Side-chain swaps in a minibinder against a Loccivirinae hydrolase

We started with a 63-residue helical minibinder, modelled against a hydrolase from Loccivirinae, possibly a single domain of that enzyme.

The target: MHKKTAAIGTLLASMTMVVGISTNAEAATIRSKAYSVAKAQLGDRYCGGNKKSCGGSVGPNSFDCSGLVQYSYKKAGKYVPRTTQSQFKASKDITVNQRQLGDVIYFSHKGTRDHFHVGIYAGSGYMIHANAGSYYGKKVIKEKISSYWGKNYNADYRRLG

The starting binder: MRAADLSPNEFDFLLSSGGIDVDDALENPESAWRRFNAAVASDPYIEPFASPEEFLRALRRLA

Backbone model:
Amino acid sequence: MHKKTAAIGTLLASMTMVVGISTNAEAATIRSKAYSVAKAQLGDRYCGGNKKSCGGSVGPNSFDCSGLVQYSYKKAGKYVPRTTQSQFKASKDITVNQRQLGDVIYFSHKGTRDHFHVGIYAGSGYMIHANAGSYYGKKVIKEKISSYWGKNYNADYRRLG
Amino acid sequence: MRAADLSPNEFDFLLSSGGIDVDDALENPESAWRRFNAAVASDPYIEPFASPEEFLRALRRLA
């Protein structure tokens, strides 16, 4: 008699396991996918939005800074705007301590709000970004934020997804 | 800051904002230099390129 009543008690454990699906994992899925897409573009050519001859700025094979962000989020299933300034307006402010893989960093001059550059947060104080500079070969690179960009510019940590 | 000292990403941004295509500017660098300097003349943080030669050197880094 009591053996089958004990099996019904297991139903309560099953109900708690079903309710346990985390919305936090679902909310972070787009950001982590965008990070993985950006990481796959390491070494891809830099192509400025103002230069026609280099294959385009929004992927799949060449990028400018905001084009890499747009491509990465598009592949993760989320539209983001084309330009750094429109992406910034569409993003939410976060603190440095809140940053996660796939969050974004917008750069401006100290003393202006004209965001001219963006990178995708890659963990451990690194970003992945499309660098136009010839020193690193004019390509998508992984770079420590504090070594140049965070030292020389205003860095705004933002969330798109 | 001198325009000659701009990072390549910022120079690319300012060219785009001014409607200046890099390939077109390489074909007519003196004209593009004057247009770029006119476009940044109102920016208190940017000292314009002193010469077409400085502008052309910066363009070639983007090419």
């Amino acid at each position: 008699m009591h053996k089958k009543t004990a099996a019904i008690g297991t139903l309560l454990a099953s109900m708690t396991m079903v309710v346990g699906i985390s919305t936090n994992a679902e909310a972070a899925t787009i950001r982590s996918k965008a990070y993985s897409v950006a990481k796959a573009q390491l070494g891809d050519r830099y192509c400025g939005g103002n230069k026609k001859s280099c294959g385009g700025s929004v992927g799949p094979n060449s990028f400018d800074c905001s084009g890499l962000v747009q491509y990465s989020y598009k592949k993760a299933g989320k539209y983001v705007p084309r330009t750094t300034q429109s992406q910034f307006k569409a993003s939410k402010d976060i603190t440095v301590n809140q940053r996660q893989l796939g969050d974004v960093i917008y750069f401006s001059h100290k003393g202006t709000r004209d965001h001219f550059h963006v990178g995708i947060y890659a963990g451990s104080g690194y970003m992945i970004h499309a660098n136009a500079g010839s020193y690193y070969g004019k390509k998508v690179i992984k770079e420590k934020i504090s070594s140049y960009w965070g030292k020389n510019y205003n860095a705004d940590y933002r969330r798109l997804g | 800051m001198r325009a000659a000292d701009l990072s390549p990403n910022e120079f690319d941004f300012l060219l785009s904002s001014g409607g200046i295509d890099v390939d077109d500017a390489l074909e007519n660098p003196e004209s593009a230099w004057r247009r770029f300097n006119a476009a940044v003349a109102s920016d208190p943080y940017i000292e314009p390129f002193a010469s077409p030669e400085e502008f052309l050197r910066a363009l070639r880094r983007l090419a």

The binder's first helix lay against the target, with Asn9 reaching its His117 and Trp149, Glu10 and Phe13 resting on its Phe116, and Asp12 hydrogen bonded to its Tyr46. Binder residues 20 to 23 followed the target loop from Asn50 to Ser53, while the binder's tail met the target's Lys51 and Lys138.

All structures and effects on binding were computed, and none was measured. Each design was built on the best one so far, which I will call the parent sequence.

1. In this model, N9H, F13H and Y45R appeared to leave the binder worse at binding the target. Asn9 had hydrogen bonded to the target's His117 and the backbone of Ala130 and Ala132, Phe13 had leaned on its Gln85 and Phe116, and Tyr45 on its Thr112. The variant had no reliable placement, so its contacts were unknown, but a histidine ring may have fitted poorly where the small amide sat.

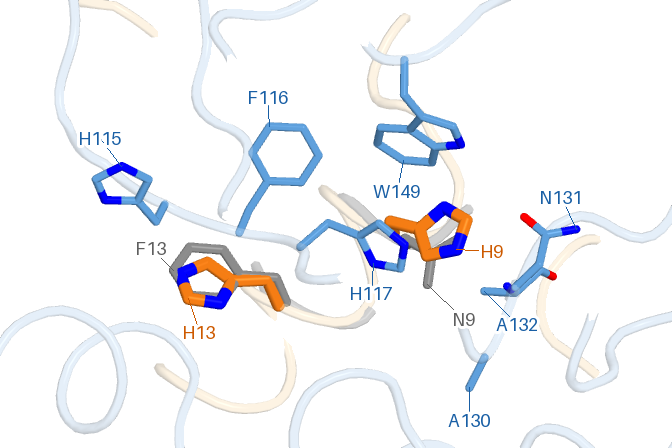
N9H and F13H near the target's Phe116, His117 and Trp149, with old side chains gray, new ones orange and target residues blue. The close-ups each come from a single predicted structure, whose polar contacts are dashed; the text goes by what most predictions agree on, which may be fewer bonds.

2. With L15V and A63K in place, the binder was predicted to underperform the parent sequence. Leu15, in the first helix, had only grazed the target's Asn50, and the terminal Ala63 had bonded to its Lys51 through the backbone. No dependable pose emerged. Valine favors helices less than leucine, and the added lysine may have been repelled by the target's own.

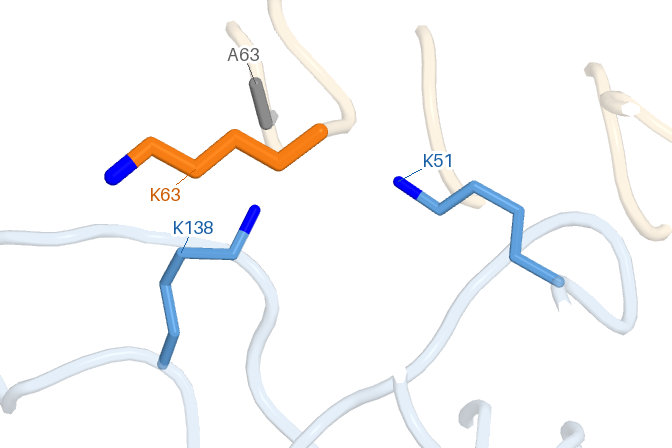
A63K with the target's Lys51 and Lys138.

3. The swaps N9H, F13R and E54A seemed, by prediction, to hurt binding, and left the binder's position uncertain. Glu54, in the fourth helix, had made no lasting contact with the target. That pointed tentatively to the other swaps, which removed Asn9's amide and put a flexible, charged chain where a ring had met the target's Phe116.

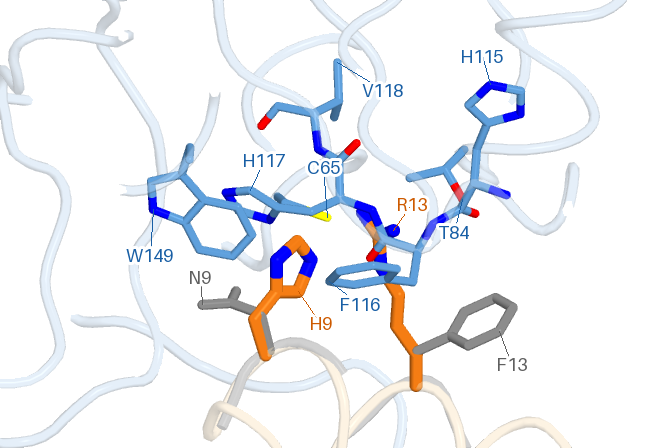
N9H and F13R, overlaid on the parent's pose, near the target's Thr84, Phe116, His117 and Trp149.

4. Applied to this binder, D12F and A63Q were predicted to be detrimental. Asp12 had hydrogen bonded to the target's Tyr46 and sat against its Gly48. Phenylalanine could not supply that bond and needed more room, whereas glutamine could in principle have kept Ala63's backbone contact. Without a trustworthy pose, this remained an inference.

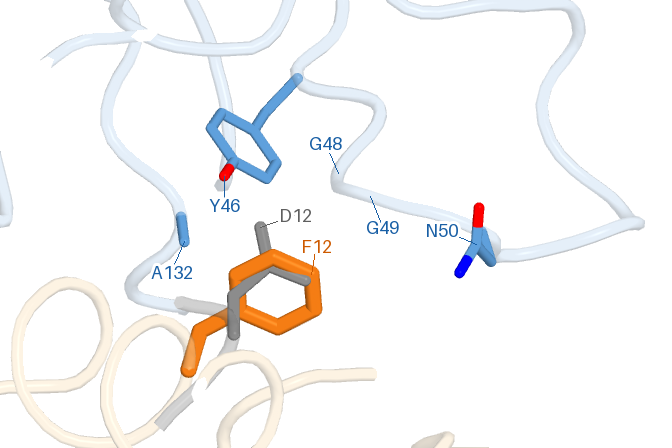
D12F beside the target's Tyr46, Gly48 and Gly49.

5. In the model, N9H with S16A appeared to weaken binding, and the complex was again poorly defined. Ser16, on the first helix, had just brushed the target's Gly49 and Asn50, so it had little obvious to lose. The recurring loss of Asn9's hydrogen bonds looked the likelier cause, although N9H was never tested alone.

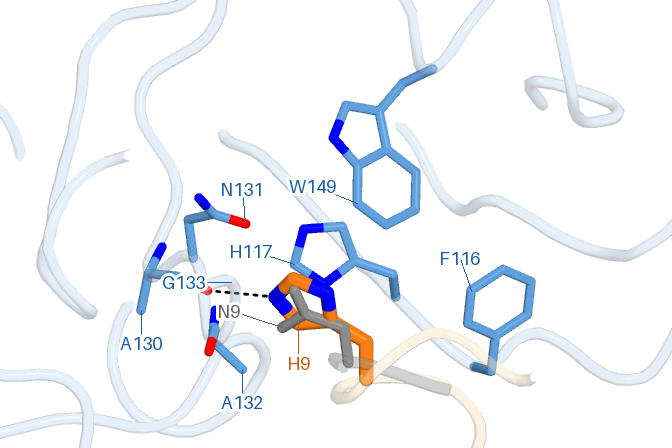
N9H among the target's His117, Ala130, Asn131, Ala132 and Trp149.

6. Carrying D21F, V22L and A63R, the binder fell behind the parent sequence in predicted binding. Asp21 had lain against the target's Lys52, while Val22, starting the second helix, had paired backbones with its Asn50 and touched its Lys51. The new arrangement was unresolved. Removing an acid and adding an arginine plausibly suited this lysine-rich loop badly.

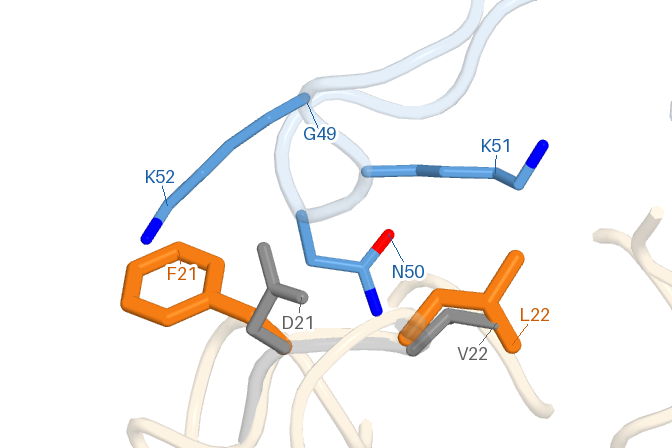
D21F and V22L, superimposed on the parent's pose, along the target's Asn50, Lys51 and Lys52.

7. The combination of M1V, N9D and Y45R seemed to harm modelled binding and gave no credible pose. Met1 and Tyr45, both in loops, had rested on the target's His109 and Thr112, respectively. Aspartate kept the shape of Asn9 but could not donate hydrogen bonds, which may have mattered against the target's backbone.

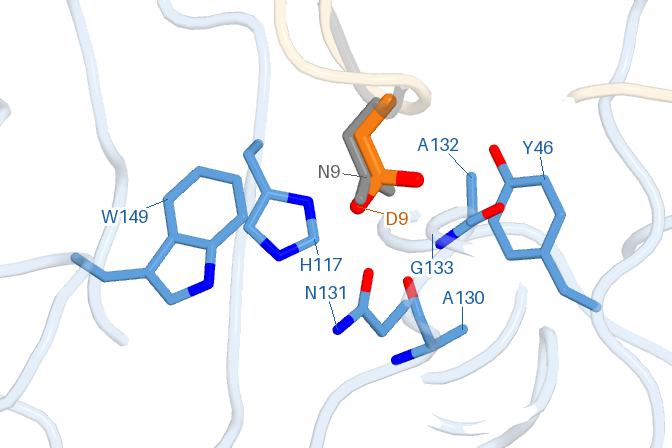
N9D, laid onto the parent's pose, near the target's His117, Ala130 and Ala132.

8. F13S and D23T were predicted to be unfavorable for binding. Serine was too small to cover the target's Phe116 as Phe13 had. Asp23, in the second helix, had hydrogen bonded to the target's Ser53 and lain beside its Lys51, where threonine offered no complementary charge. Either loss could have counted, since the model could not place this variant firmly.

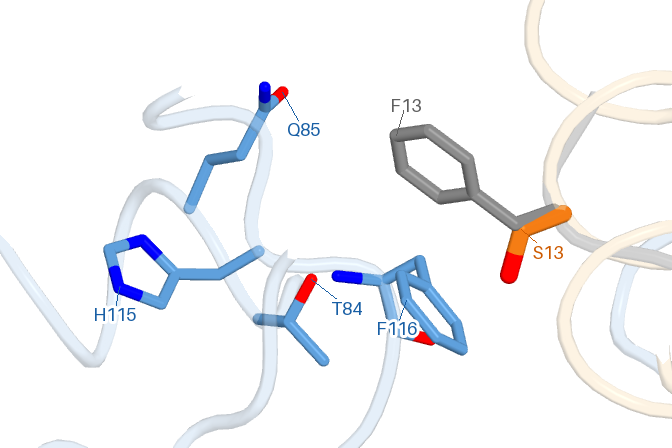
F13S, overlaid on the parent's pose, near the target's Gln85 and Phe116.

9. In this model, E27R and S31A appeared to make a poorer binder, with no secure placement on the target. Neither Glu27 in the second helix nor Ser31 in the third had touched the target consistently, so the contacts did not explain the result. That was a reason for caution whenever an uncertain pose tempted us to blame one lost bond.

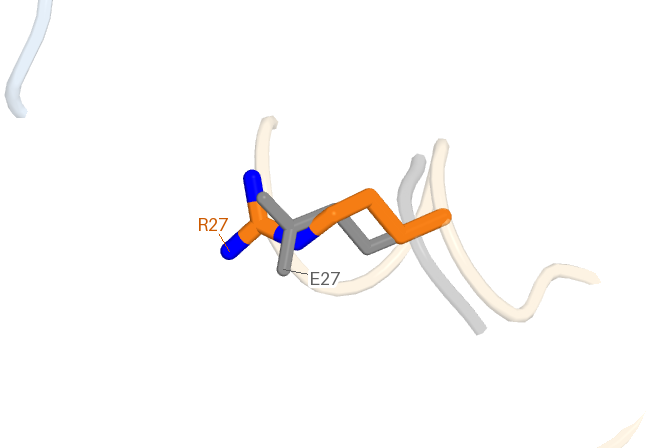
E27R, with no target residue close enough to be drawn.

10. With E10H, Y45L and A63L in place, predicted binding dropped below that of the parent sequence. Glu10 had hydrogen bonded to the target's His109 and lain against its Phe116. A shorter, largely neutral histidine may not have reproduced that fit, and leucine also removed the Tyr45 ring from the target's Thr112. No convincing pose separated these possibilities.

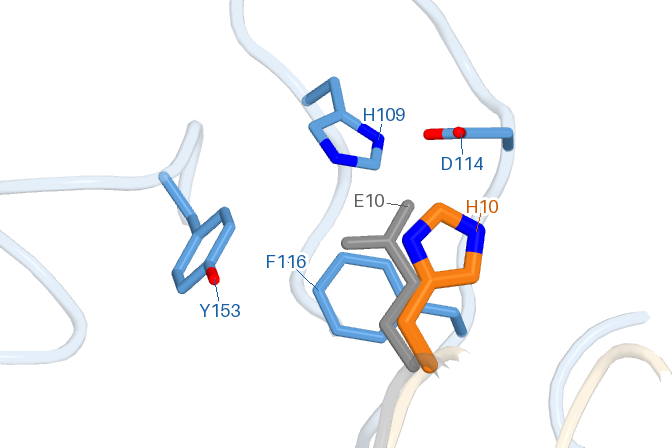
E10H near the target's His109, Asp114 and Phe116.

11. E10Q together with F13Q seemed to hurt binding in the calculation, leaving the binding geometry in doubt. Both original residues had pressed on the target's Phe116 from neighboring turns of the first helix. Glutamine kept the length of Glu10 without its charge, and replaced the Phe13 ring with a polar chain, probably a poorer partner for an aromatic surface.

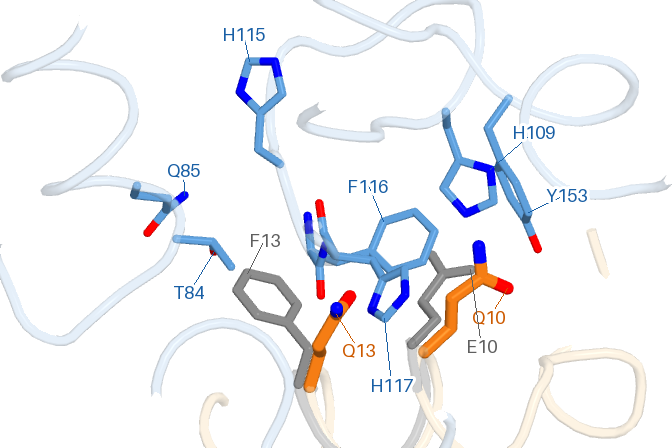
F13Q and E10Q, superimposed on the parent's pose, around the target's Gln85, His109 and Phe116.

12. Applied together, D12I, S16Y and I46L were expected to impair binding, and no clear pose was found. Isoleucine could not replace Asp12's hydrogen bond to the target's Tyr46, and tyrosine may have crowded the target's Gly49 and Asn50, which Ser16 had skimmed. Ile46, in a binder loop, had had no regular partner on the target.

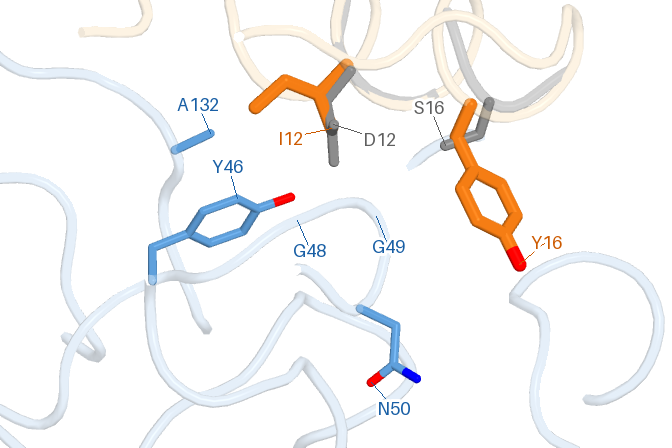
D12I and S16Y beside the target's Tyr46, Gly48, Gly49 and Asn50.

13. In this model, P8L and I20S appeared to leave binding about unchanged. Pro8 had nestled against the target's Ala132 and Gly133, and Ile20 had bonded to its Asn50 through the backbone, something serine could also do. The pose was uncertain, however, so this was weak evidence of tolerance, and the swaps were not kept.

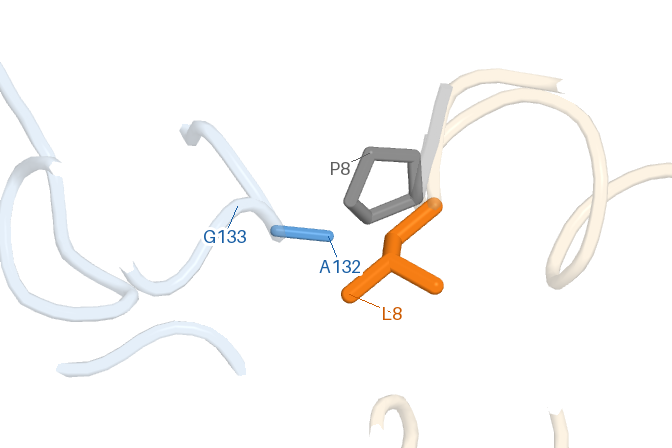
P8L next to the target's Ala132 and Gly133.

14. With S16T, I20N and V22F in place, the binder roughly matched the parent sequence in predicted binding. Thr16 settled against the target's Gly49, while Asn20 lost the backbone bond to its Asn50. Phe22 still touched the target's Lys51 but shifted its backbone pairing from Asn50 to Gly49, whose backbone also bonded to the binder's Asp12. Meanwhile, Met1 left the target's His109, and Asp23 lost its hold on the Lys51 and Ser53 side chains. Gains and losses apparently balanced, and the parent stayed.

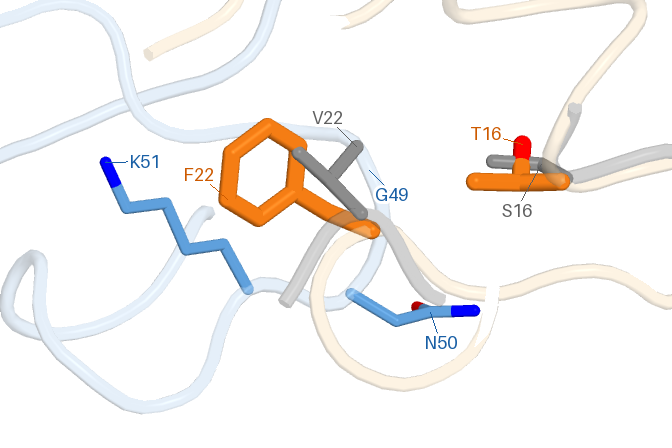
V22F and S16T along the target's Gly49, Asn50 and Lys51.

15. F13Y with S17K seemed to help predicted binding greatly. Tyr13 kept the ring against the target's Gln85 and Phe116, and added hydrogen bonds to Gln85 and Asp114, as its hydroxyl allowed. A helical turn along, where Ser17 had made no steady contact, Lys17 formed a salt bridge with that same Asp114. The binder's Asn9 traded bonds to His117 and Ala130 for one to Asn131, and its Asp23 moved from Lys51 toward the Lys52 backbone. Engaging Asp114 plausibly drove the gain, though neither swap was isolated. Both entered the new parent sequence.

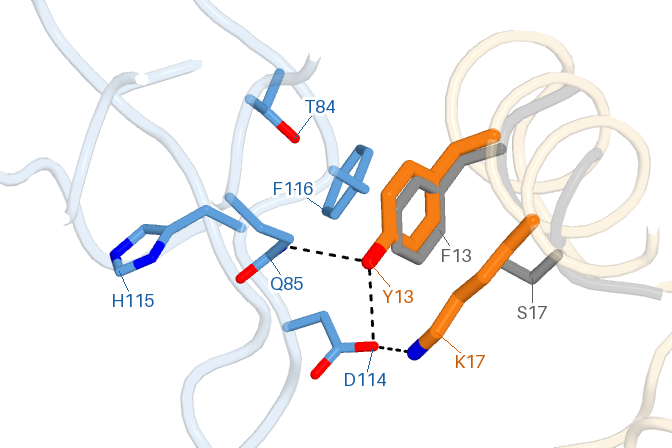
F13Y and S17K with the target's Gln85, Asp114 and Phe116.

16. Applied to this new parent, E10R and I20A were predicted to be strongly detrimental, and the pose became unreliable. Arginine put a longer, positive chain where Glu10 had bonded to the target's His109. Ile20 had used its backbone, and designs with serine or asparagine there had held level on the earlier parent, so E10R was the likelier culprit. Neither swap was kept.

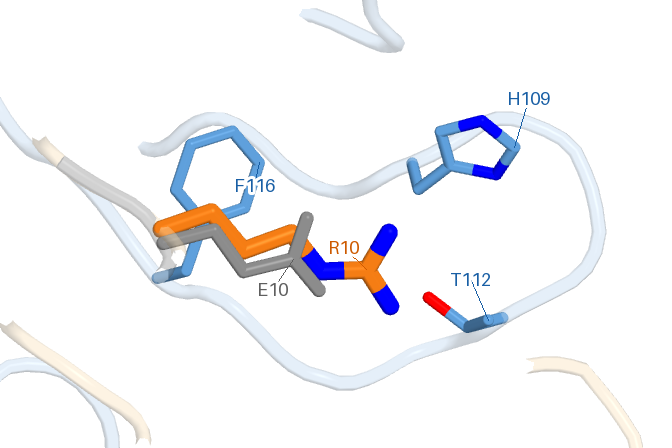
E10R near the target's His109, Thr112 and Phe116.

17. In this model, S7H, G18A and V22I appeared to leave the binder far better at binding. Ser7, just before the first helix, had scarcely reached the target's Phe116 and Tyr153, whereas His7 lay against its Tyr148 and Trp149, plausibly a good match of rings. Ile22 preserved Val22's contacts, and Ala18, clear of the target, may have steadied the helix. Asn9 exchanged its bond to the target's Asn131 for those to His117 and Ala130 again, while Tyr45 lost contact with the target's His109. The swaps shared the credit, and all were carried forward.

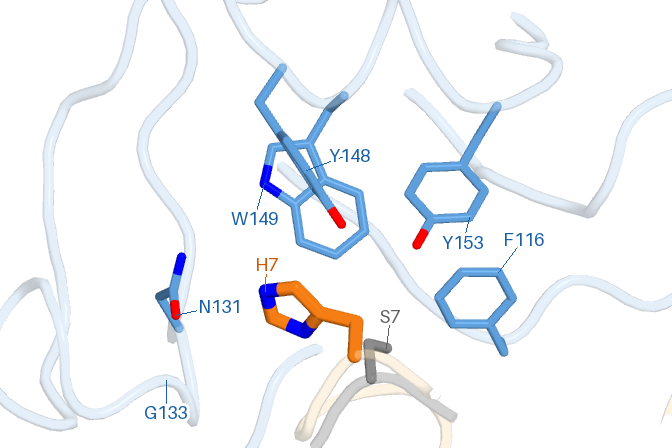
S7H near the target's Phe116, Tyr148, Trp149 and Tyr153.

The best design overall was that last one, combining S7H, F13Y, S17K, G18A and V22I. It had a confidently modelled interface and was predicted to bind far better than the start.

Its sequence: MRAADLHPNEFDYLLSKAGIDIDDALENPESAWRRFNAAVASDPYIEPFASPEEFLRALRRLA

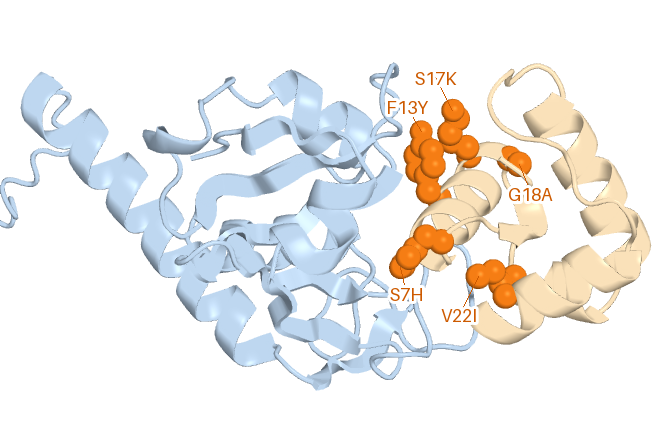
The final complex, with the target pale blue, the binder pale orange and side chains that differ from the start as orange spheres.

So what did this target want? The predictions favored an interface carried by the binder's first helix: a small amide at 9 for the target's His117 and nearby backbone, and acids at 10 and 12 for its His109 and Tyr46, although Asp12 ended up near the like-charged Asp64. They favored tyrosine at 13 and lysine at 17, converging on the target's Asp114, and histidine at 7 against its Tyr148 and Trp149.

Along the target's Asn50 to Ser53 loop, they favored backbone hydrogen bonds from binder positions 20 and 22, with a beta-branched side chain at 22. Acids suited the surroundings, with the binder's Asp21 against the target's Lys52, and its Asp23 and Asp24 forming salt bridges to Lys51 and Lys52, respectively.

The predictions argued against replacing Asn9 or Glu10, putting hydrophobic residues at 12, giving up the six-membered ring at 13, or adding positive charge near the target's lysines. Since swaps always came in groups, each of these preferences remained an inference.